A binder to this site on cerato-platanin, from the fungal family Fomitopsidaceae, faces two kinds of chemistry. The strands display hydrophobic side chains beside charged ones, while the neighbouring loops, rich in glycine and alanine, offer much of their surface as backbone. Here the binder is an antibody Fv. Every structure is computed, and every verdict on binding comes from those predicted interfaces rather than from measurement.

Target sequence: MRVSVLSSLTALAMSTLVFAQITPPIYDEVSFSSKYTDTNASVDTLTCGDQLAAEGYATVGAIPGNIAGFANITSADSSLCGKCYVLEYAGAFLTVRVVDTAGDGFVVTKGAYETLTGNQTPIPPSVDARVLEGPTSC

Starting Fv: VH: EVQLVESGGGLVQPGGSLRLSCAASGFTSSISRNHWVRQAPGKGLEWVASIIAKYGITYYADSVKGRFTISADTSKNTAYLQMNSLRAEDTAVYYCARTEISGGAPNSLDYWGQGTLVTVSS VL: DIQMTQSPSSLSASVGDRVTITCRASQSTGNNLAWYQQKPGKAPKLLIYSSSKLESGVPSRFSGSRSGTDFTLTISSLQPEDFATYYCQQGFGGVFTFGEGTKVEIK

Residues are numbered sequentially along each chain, not by an antibody scheme. At the start, heavy-chain I52, Y55 and I101 gather around target F93. Light-chain N31 and G93 make backbone hydrogen bonds with target G118 and A90, respectively. Each step modifies the current lead, the best design so far.

## Step 1: Light-chain N32Y

Problem: What does a tyrosine do at this CDR-L1 position?

Solution: Light-chain N32Y ranks better and becomes the current lead. The asparagine only grazed target G118. Tyrosine rests against A92 and G118 and hydrogen-bonds to the backbone of T115 and G118, so a ring with a polar tip seems to suit this exposed main chain. The Fv also repositions, losing the bond from heavy-chain R33 to target G91 and gaining heavy-chain contacts with target F19, A20 and Q21.

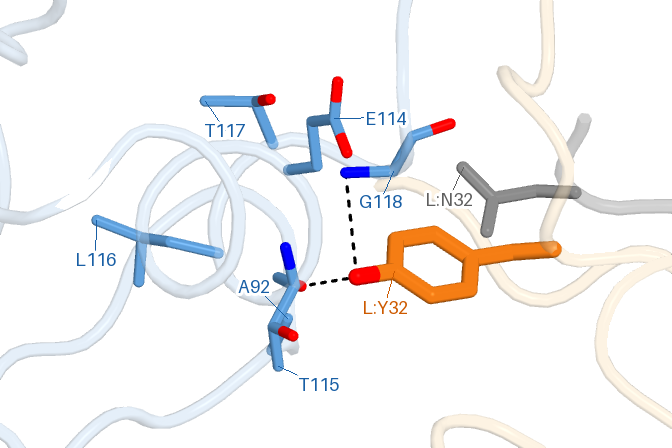
Light-chain N32Y beside target A92, T115 and G118, with the old side chain gray, the new one orange and target residues blue. These views use one predicted model apiece and draw its polar contacts as dashes; a bond that most other predictions lack is treated as absent in the text.

## Step 2: Heavy-chain I51Q and Y55W, light-chain G91L

Problem: How does a polar swap combine with two bulkier side chains?

Solution: With heavy-chain I51Q and Y55W and light-chain G91L, predicted affinity decreases, and the lead stands. Tryptophan keeps the tyrosine's partners and adds target V86, but glutamine loses the isoleucine's contact with V18, and leucine only skims A90, as glycine did. The Fv moves off target F19 through Q21. No single substitution can be blamed.

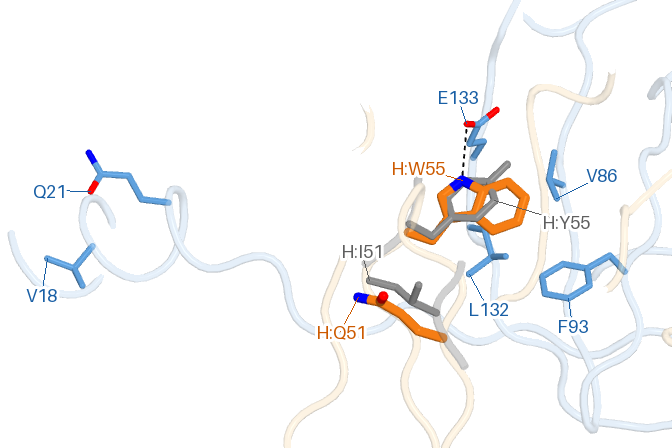
Heavy-chain Y55W and I51Q with target V18, V86, F93, L132 and E133.

## Step 3: Heavy-chain N107F

Problem: Does an aromatic ring here in CDR-H3 matter?

Solution: Heavy-chain N107F ranks about the same and is not kept. Phenylalanine lies against target G91 and A92, which asparagine hardly reached. Other contacts appear, but those with target F19 through Q21 vanish, perhaps cancelling the gain.

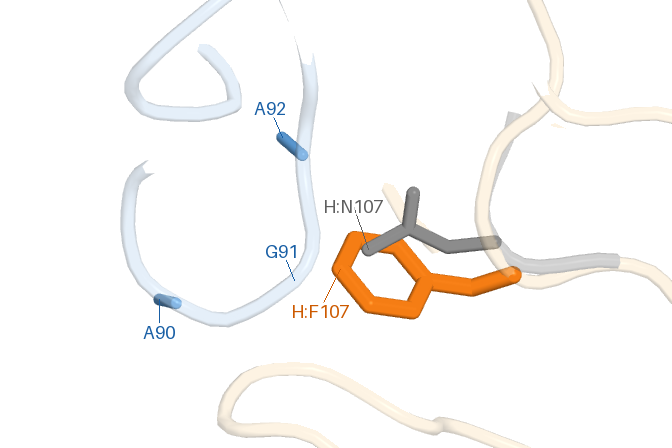
Heavy-chain N107F beside target A90, G91 and A92.

## Step 4: Heavy-chain G103S

Problem: What if a CDR-H3 glycine gains a small side chain?

Solution: Heavy-chain G103S leaves predicted affinity essentially unchanged, so the lead stays. Neither residue touches the target consistently, which probably explains the indifference.

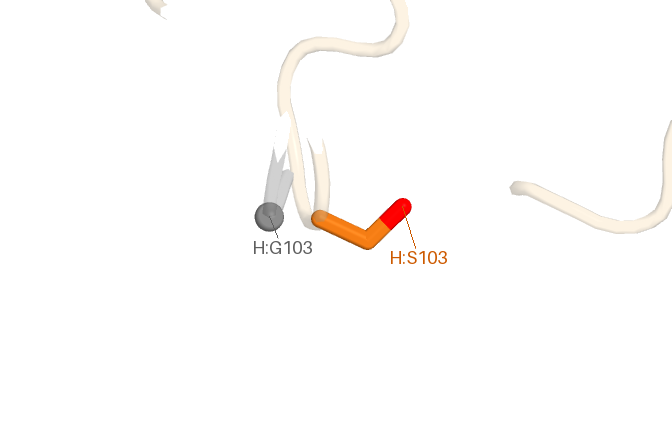
Heavy-chain G103S, with no target residue near enough to draw.

## Step 5: Light-chain G91A, G93D and G94Y

Problem: What follows from replacing three glycines in CDR-L3?

Solution: Light-chain G91A, G93D and G94Y weaken the modelled interaction and are dropped. The tyrosine adds hydrogen bonds to target E88 and the A90 backbone, while the alanine stays marginal. However, the aspartate loses glycine's backbone bond to A90, and the Fv shifts. The loop may need conformations that glycine adopts most easily, though the three effects cannot be separated.

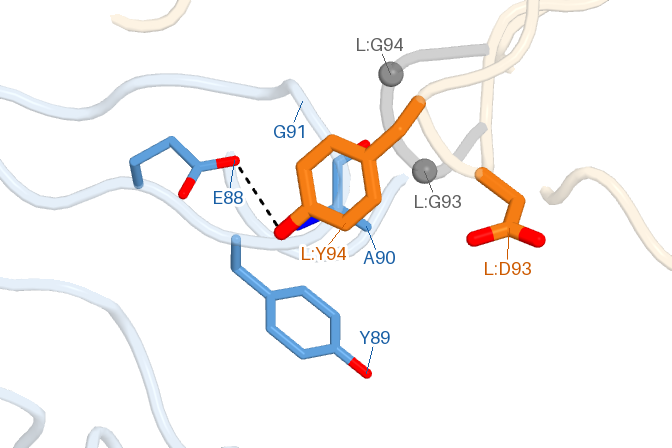
Light-chain G94Y and G93D with target E88 through G91.

## Step 6: Heavy-chain S102F

Problem: How does a large hydrophobic residue compare with serine in CDR-H3?

Solution: Heavy-chain S102F is predicted to bind better and joins the current lead. Serine had no lasting partner, whereas phenylalanine reaches target V86 and F93. The gain plausibly comes from shielding more of this hydrophobic strand surface from water.

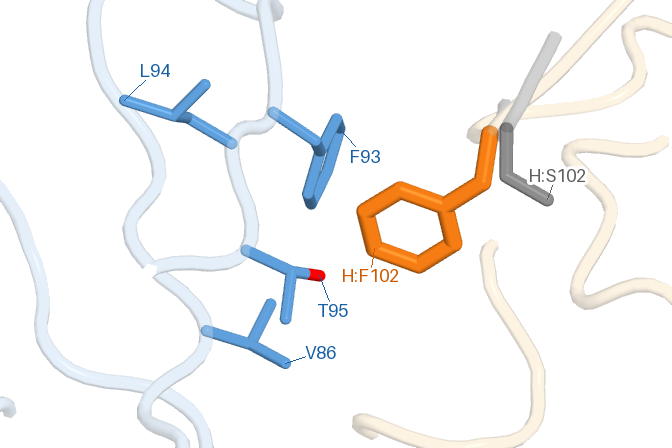
Heavy-chain S102F with target V86, F93, L94 and T95.

## Step 7: Heavy-chain K54R

Problem: Does the kind of positive charge in CDR-H2 matter?

Solution: Heavy-chain K54R ranks level with the lead and is set aside. Lysine and arginine both form a salt bridge with target E133, so either appears adequate.

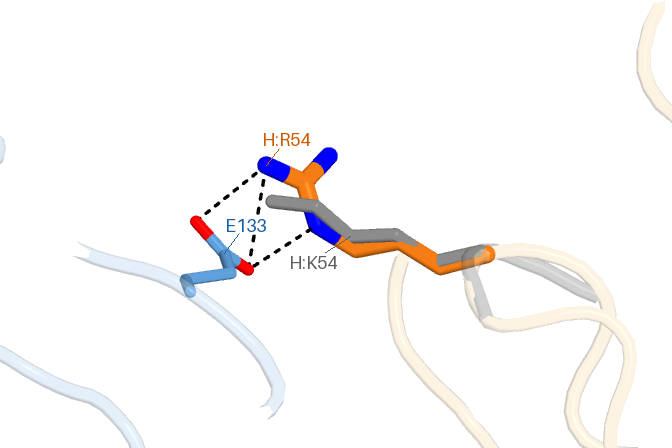
Heavy-chain K54R beside target E133.

## Step 8: Heavy-chain I101V and F102Y, light-chain Y32W

Problem: What do three conservative substitutions do together?

Solution: The design with heavy-chain I101V and F102Y and light-chain Y32W is less likely to bind, by the model, and is discarded. Valine still meets target F93. Heavy-chain Y102 trades hydrophobic contact with V86 and F93 for a hydrogen bond to T95. Light-chain W32 still covers target A92 and G118 but loses the T115 backbone bond. Either loss could matter: similar rings need not do the same job.

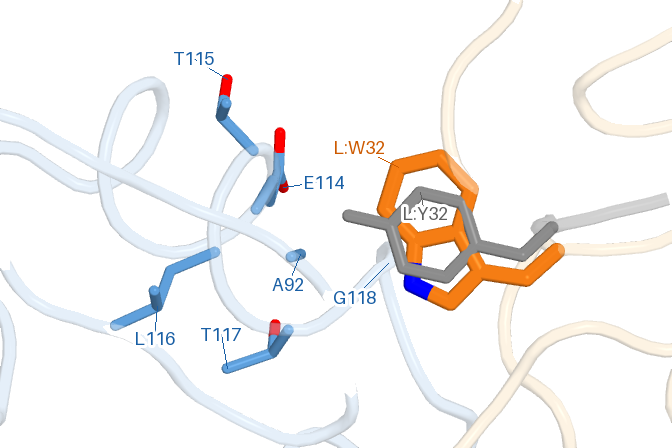
Light-chain Y32W with target A92, T115 and G118.

## Step 9: Heavy-chain N107P

Problem: How does CDR-H3 respond to another proline?

Solution: Heavy-chain N107P ranks worse, leaving the lead in place. Proline sits closer against target G91 and A92 than asparagine did, and CDR-H3 gains backbone bonds to F93 and T95. But the Fv resettles, parting heavy-chain Y55 from target F93 and losing contacts with V18. Since phenylalanine covered the same spot without penalty, proline's constrained backbone is a plausible cause.

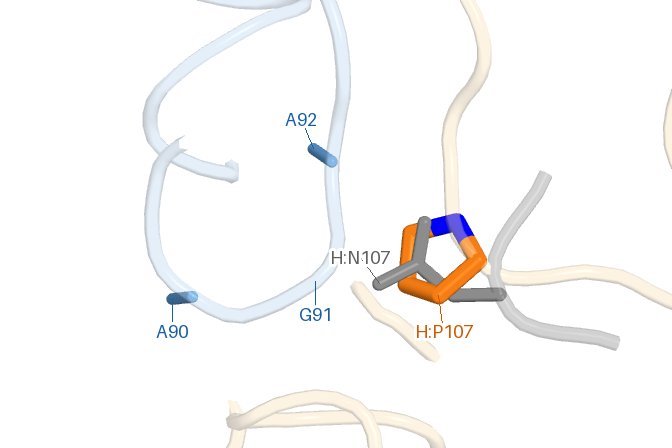
Heavy-chain N107P beside target A90, G91 and A92.

## Step 10: Light-chain T29I

Problem: What does a greasier residue do in CDR-L1?

Solution: Light-chain T29I makes little difference to the modelled interaction and is not carried forward. Both side chains merely brush target Q120, apparently leaving little surface to bury.

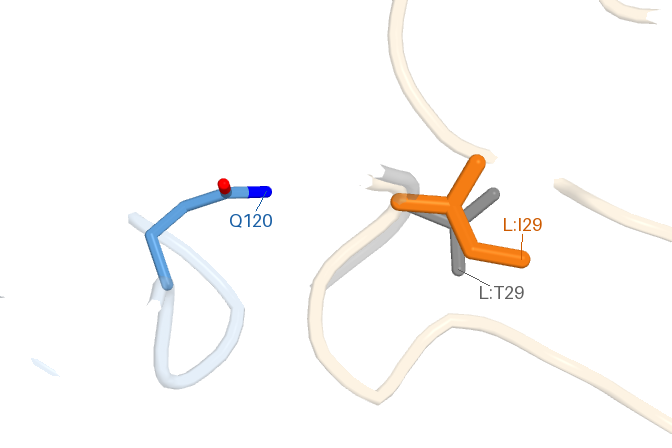
Light-chain T29I near target Q120.

## Step 11: Heavy-chain K54R and F102I, light-chain G30E

Problem: What happens when three different loops change at once?

Solution: With heavy-chain K54R and F102I and light-chain G30E, predicted affinity decreases sharply, and the lead is retained. Arginine preserves the salt bridge to target E133 and was neutral alone, so suspicion falls on the others. Isoleucine gives up the ring's contacts with V86 and F93 and scarcely reaches T95. Glutamate, like the glycine before it, only grazes the target, bringing a charge with no evident partner. The whole Fv also moves.

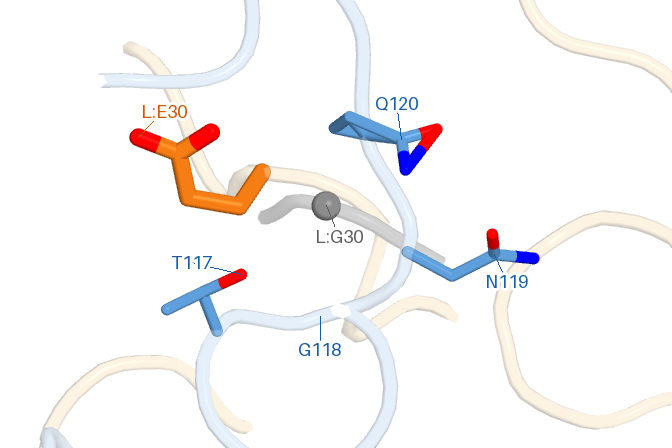
Light-chain G30E with target T117 through Q120.

## Step 12: Heavy-chain T58I

Problem: Does trading a hydroxyl for more hydrocarbon matter in CDR-H2?

Solution: Heavy-chain T58I is predicted to bind about as well as the lead, which stays. Threonine's contact with target A20 disappears, as do heavy-chain contacts with V18, F19 and Q21, while one with R130 appears. This suggests that the target's N-terminal stretch contributes little.

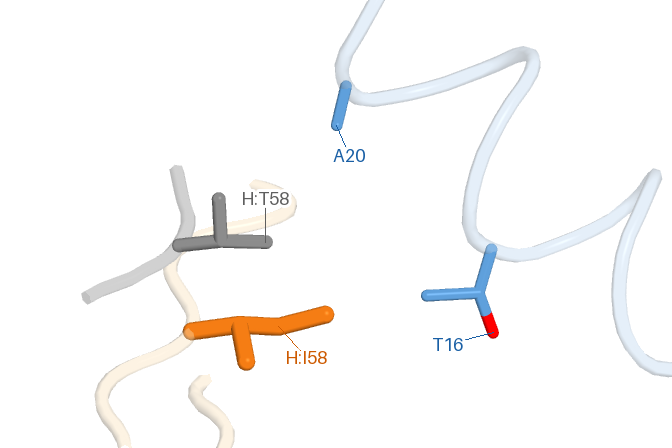
Heavy-chain T58I with target T16 and A20.

## Step 13: Heavy-chain F102L, light-chain S28H and F92Q

Problem: What comes of exchanging two phenylalanines and a serine?

Solution: Heavy-chain F102L with light-chain S28H and F92Q ranks far worse and is rejected. In the lead, heavy-chain F102 covers target V86 and F93, light-chain S28 hydrogen-bonds to Q120, and light-chain F92 lies against Y89, A90 and Q120. Removing both rings may undermine both halves of the interface, but the variant cannot be placed reliably, so its contacts are unknown.

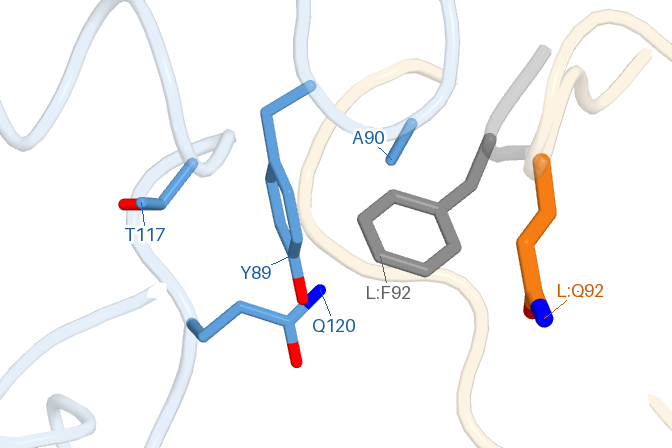
Light-chain F92Q, with the variant laid onto the earlier design's pose, beside target Y89, A90, T117 and Q120.

## Step 14: Heavy-chain S29F, K54R and N107F

Problem: How do two previously tried substitutions behave alongside one in CDR-H1?

Solution: Heavy-chain S29F, K54R and N107F strengthen the modelled interaction, and all enter the current lead. Arginine keeps the salt bridge to target E133, and F107 covers G91 and A92 more fully than asparagine. Heavy-chain R33 regains its bond to the G91 backbone and I57 reaches F93, though light-chain Y32 leaves A92. Heavy-chain position 29 has no regular target partner before or after. K54R and N107F were each neutral alone, the latter on an earlier lead, so an indirect effect of S29F or of the combination is possible. The contacts do not settle it.

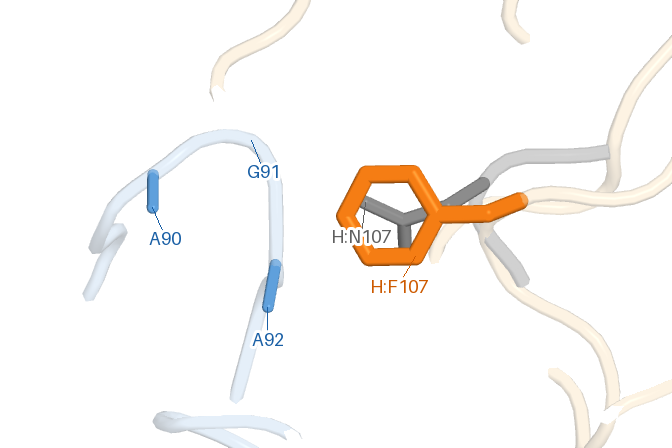
Heavy-chain N107F with target A90, G91 and A92.

## Step 15: Light-chain Y32L

Problem: How does leucine compare with tyrosine in CDR-L1?

Solution: Light-chain Y32L is predicted to bind worse, so tyrosine stays. Leucine still touches target G118, but its side chain cannot hydrogen-bond to the T115 backbone. Asparagine and tryptophan also lacked that bond, which suggests that tyrosine's reach and hydroxyl both count.

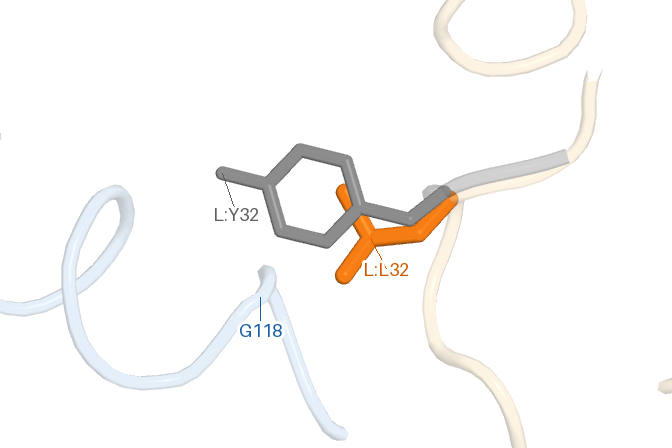
Light-chain Y32L beside target G118, with the old binder laid onto the new pose.

## What the target wants

The best design comes from step 14 and carries light-chain N32Y with heavy-chain S29F, K54R, S102F and N107F. It ranks far better than the start, and its interface is predicted with confidence.

Final Fv: VH: EVQLVESGGGLVQPGGSLRLSCAASGFTFSISRNHWVRQAPGKGLEWVASIIARYGITYYADSVKGRFTISADTSKNTAYLQMNSLRAEDTAVYYCARTEIFGGAPFSLDYWGQGTLVTVSS VL: DIQMTQSPSSLSASVGDRVTITCRASQSTGNYLAWYQQKPGKAPKLLIYSSSKLESGVPSRFSGSRSGTDFTLTISSLQPEDFATYYCQQGFGGVFTFGEGTKVEIK

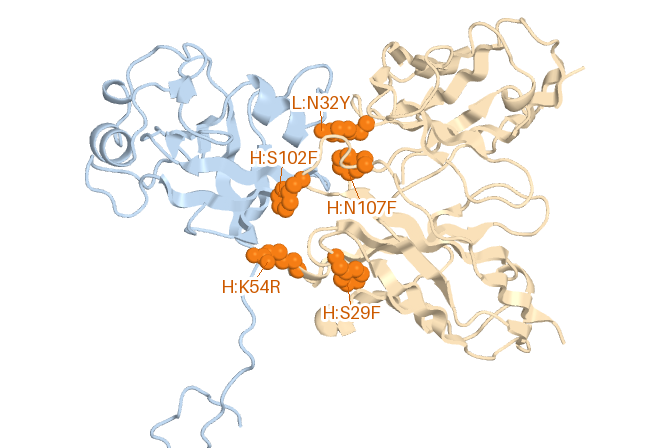
The final complex, with the target pale blue, the binder pale orange and side chains that differ from the start as orange spheres.

On the strands, the predictions favor a hydrophobic cluster around target F93, built from heavy-chain I52, Y55, I57, I101 and a phenylalanine at 102 that also covers V86. Beside it, either lysine or arginine at heavy-chain 54 pairs with target E133.

Around the loops, they favor rings and hydrogen bonds to backbone. Tyrosine at light-chain 32 has the clearest support. Light-chain N31 and G93 and heavy-chain R33 bond to the target's main chain, light-chain S28 bonds to Q120, and light-chain F92 and heavy-chain F107 supply flat surfaces, although F107 alone brought no gain.

The predictions disfavor leucine at light-chain 32 and proline at heavy-chain 107. Less certainly, because the substitutions came in groups, they argue against replacing heavy-chain F102, light-chain F92 or the glycines of CDR-L1 and CDR-L3.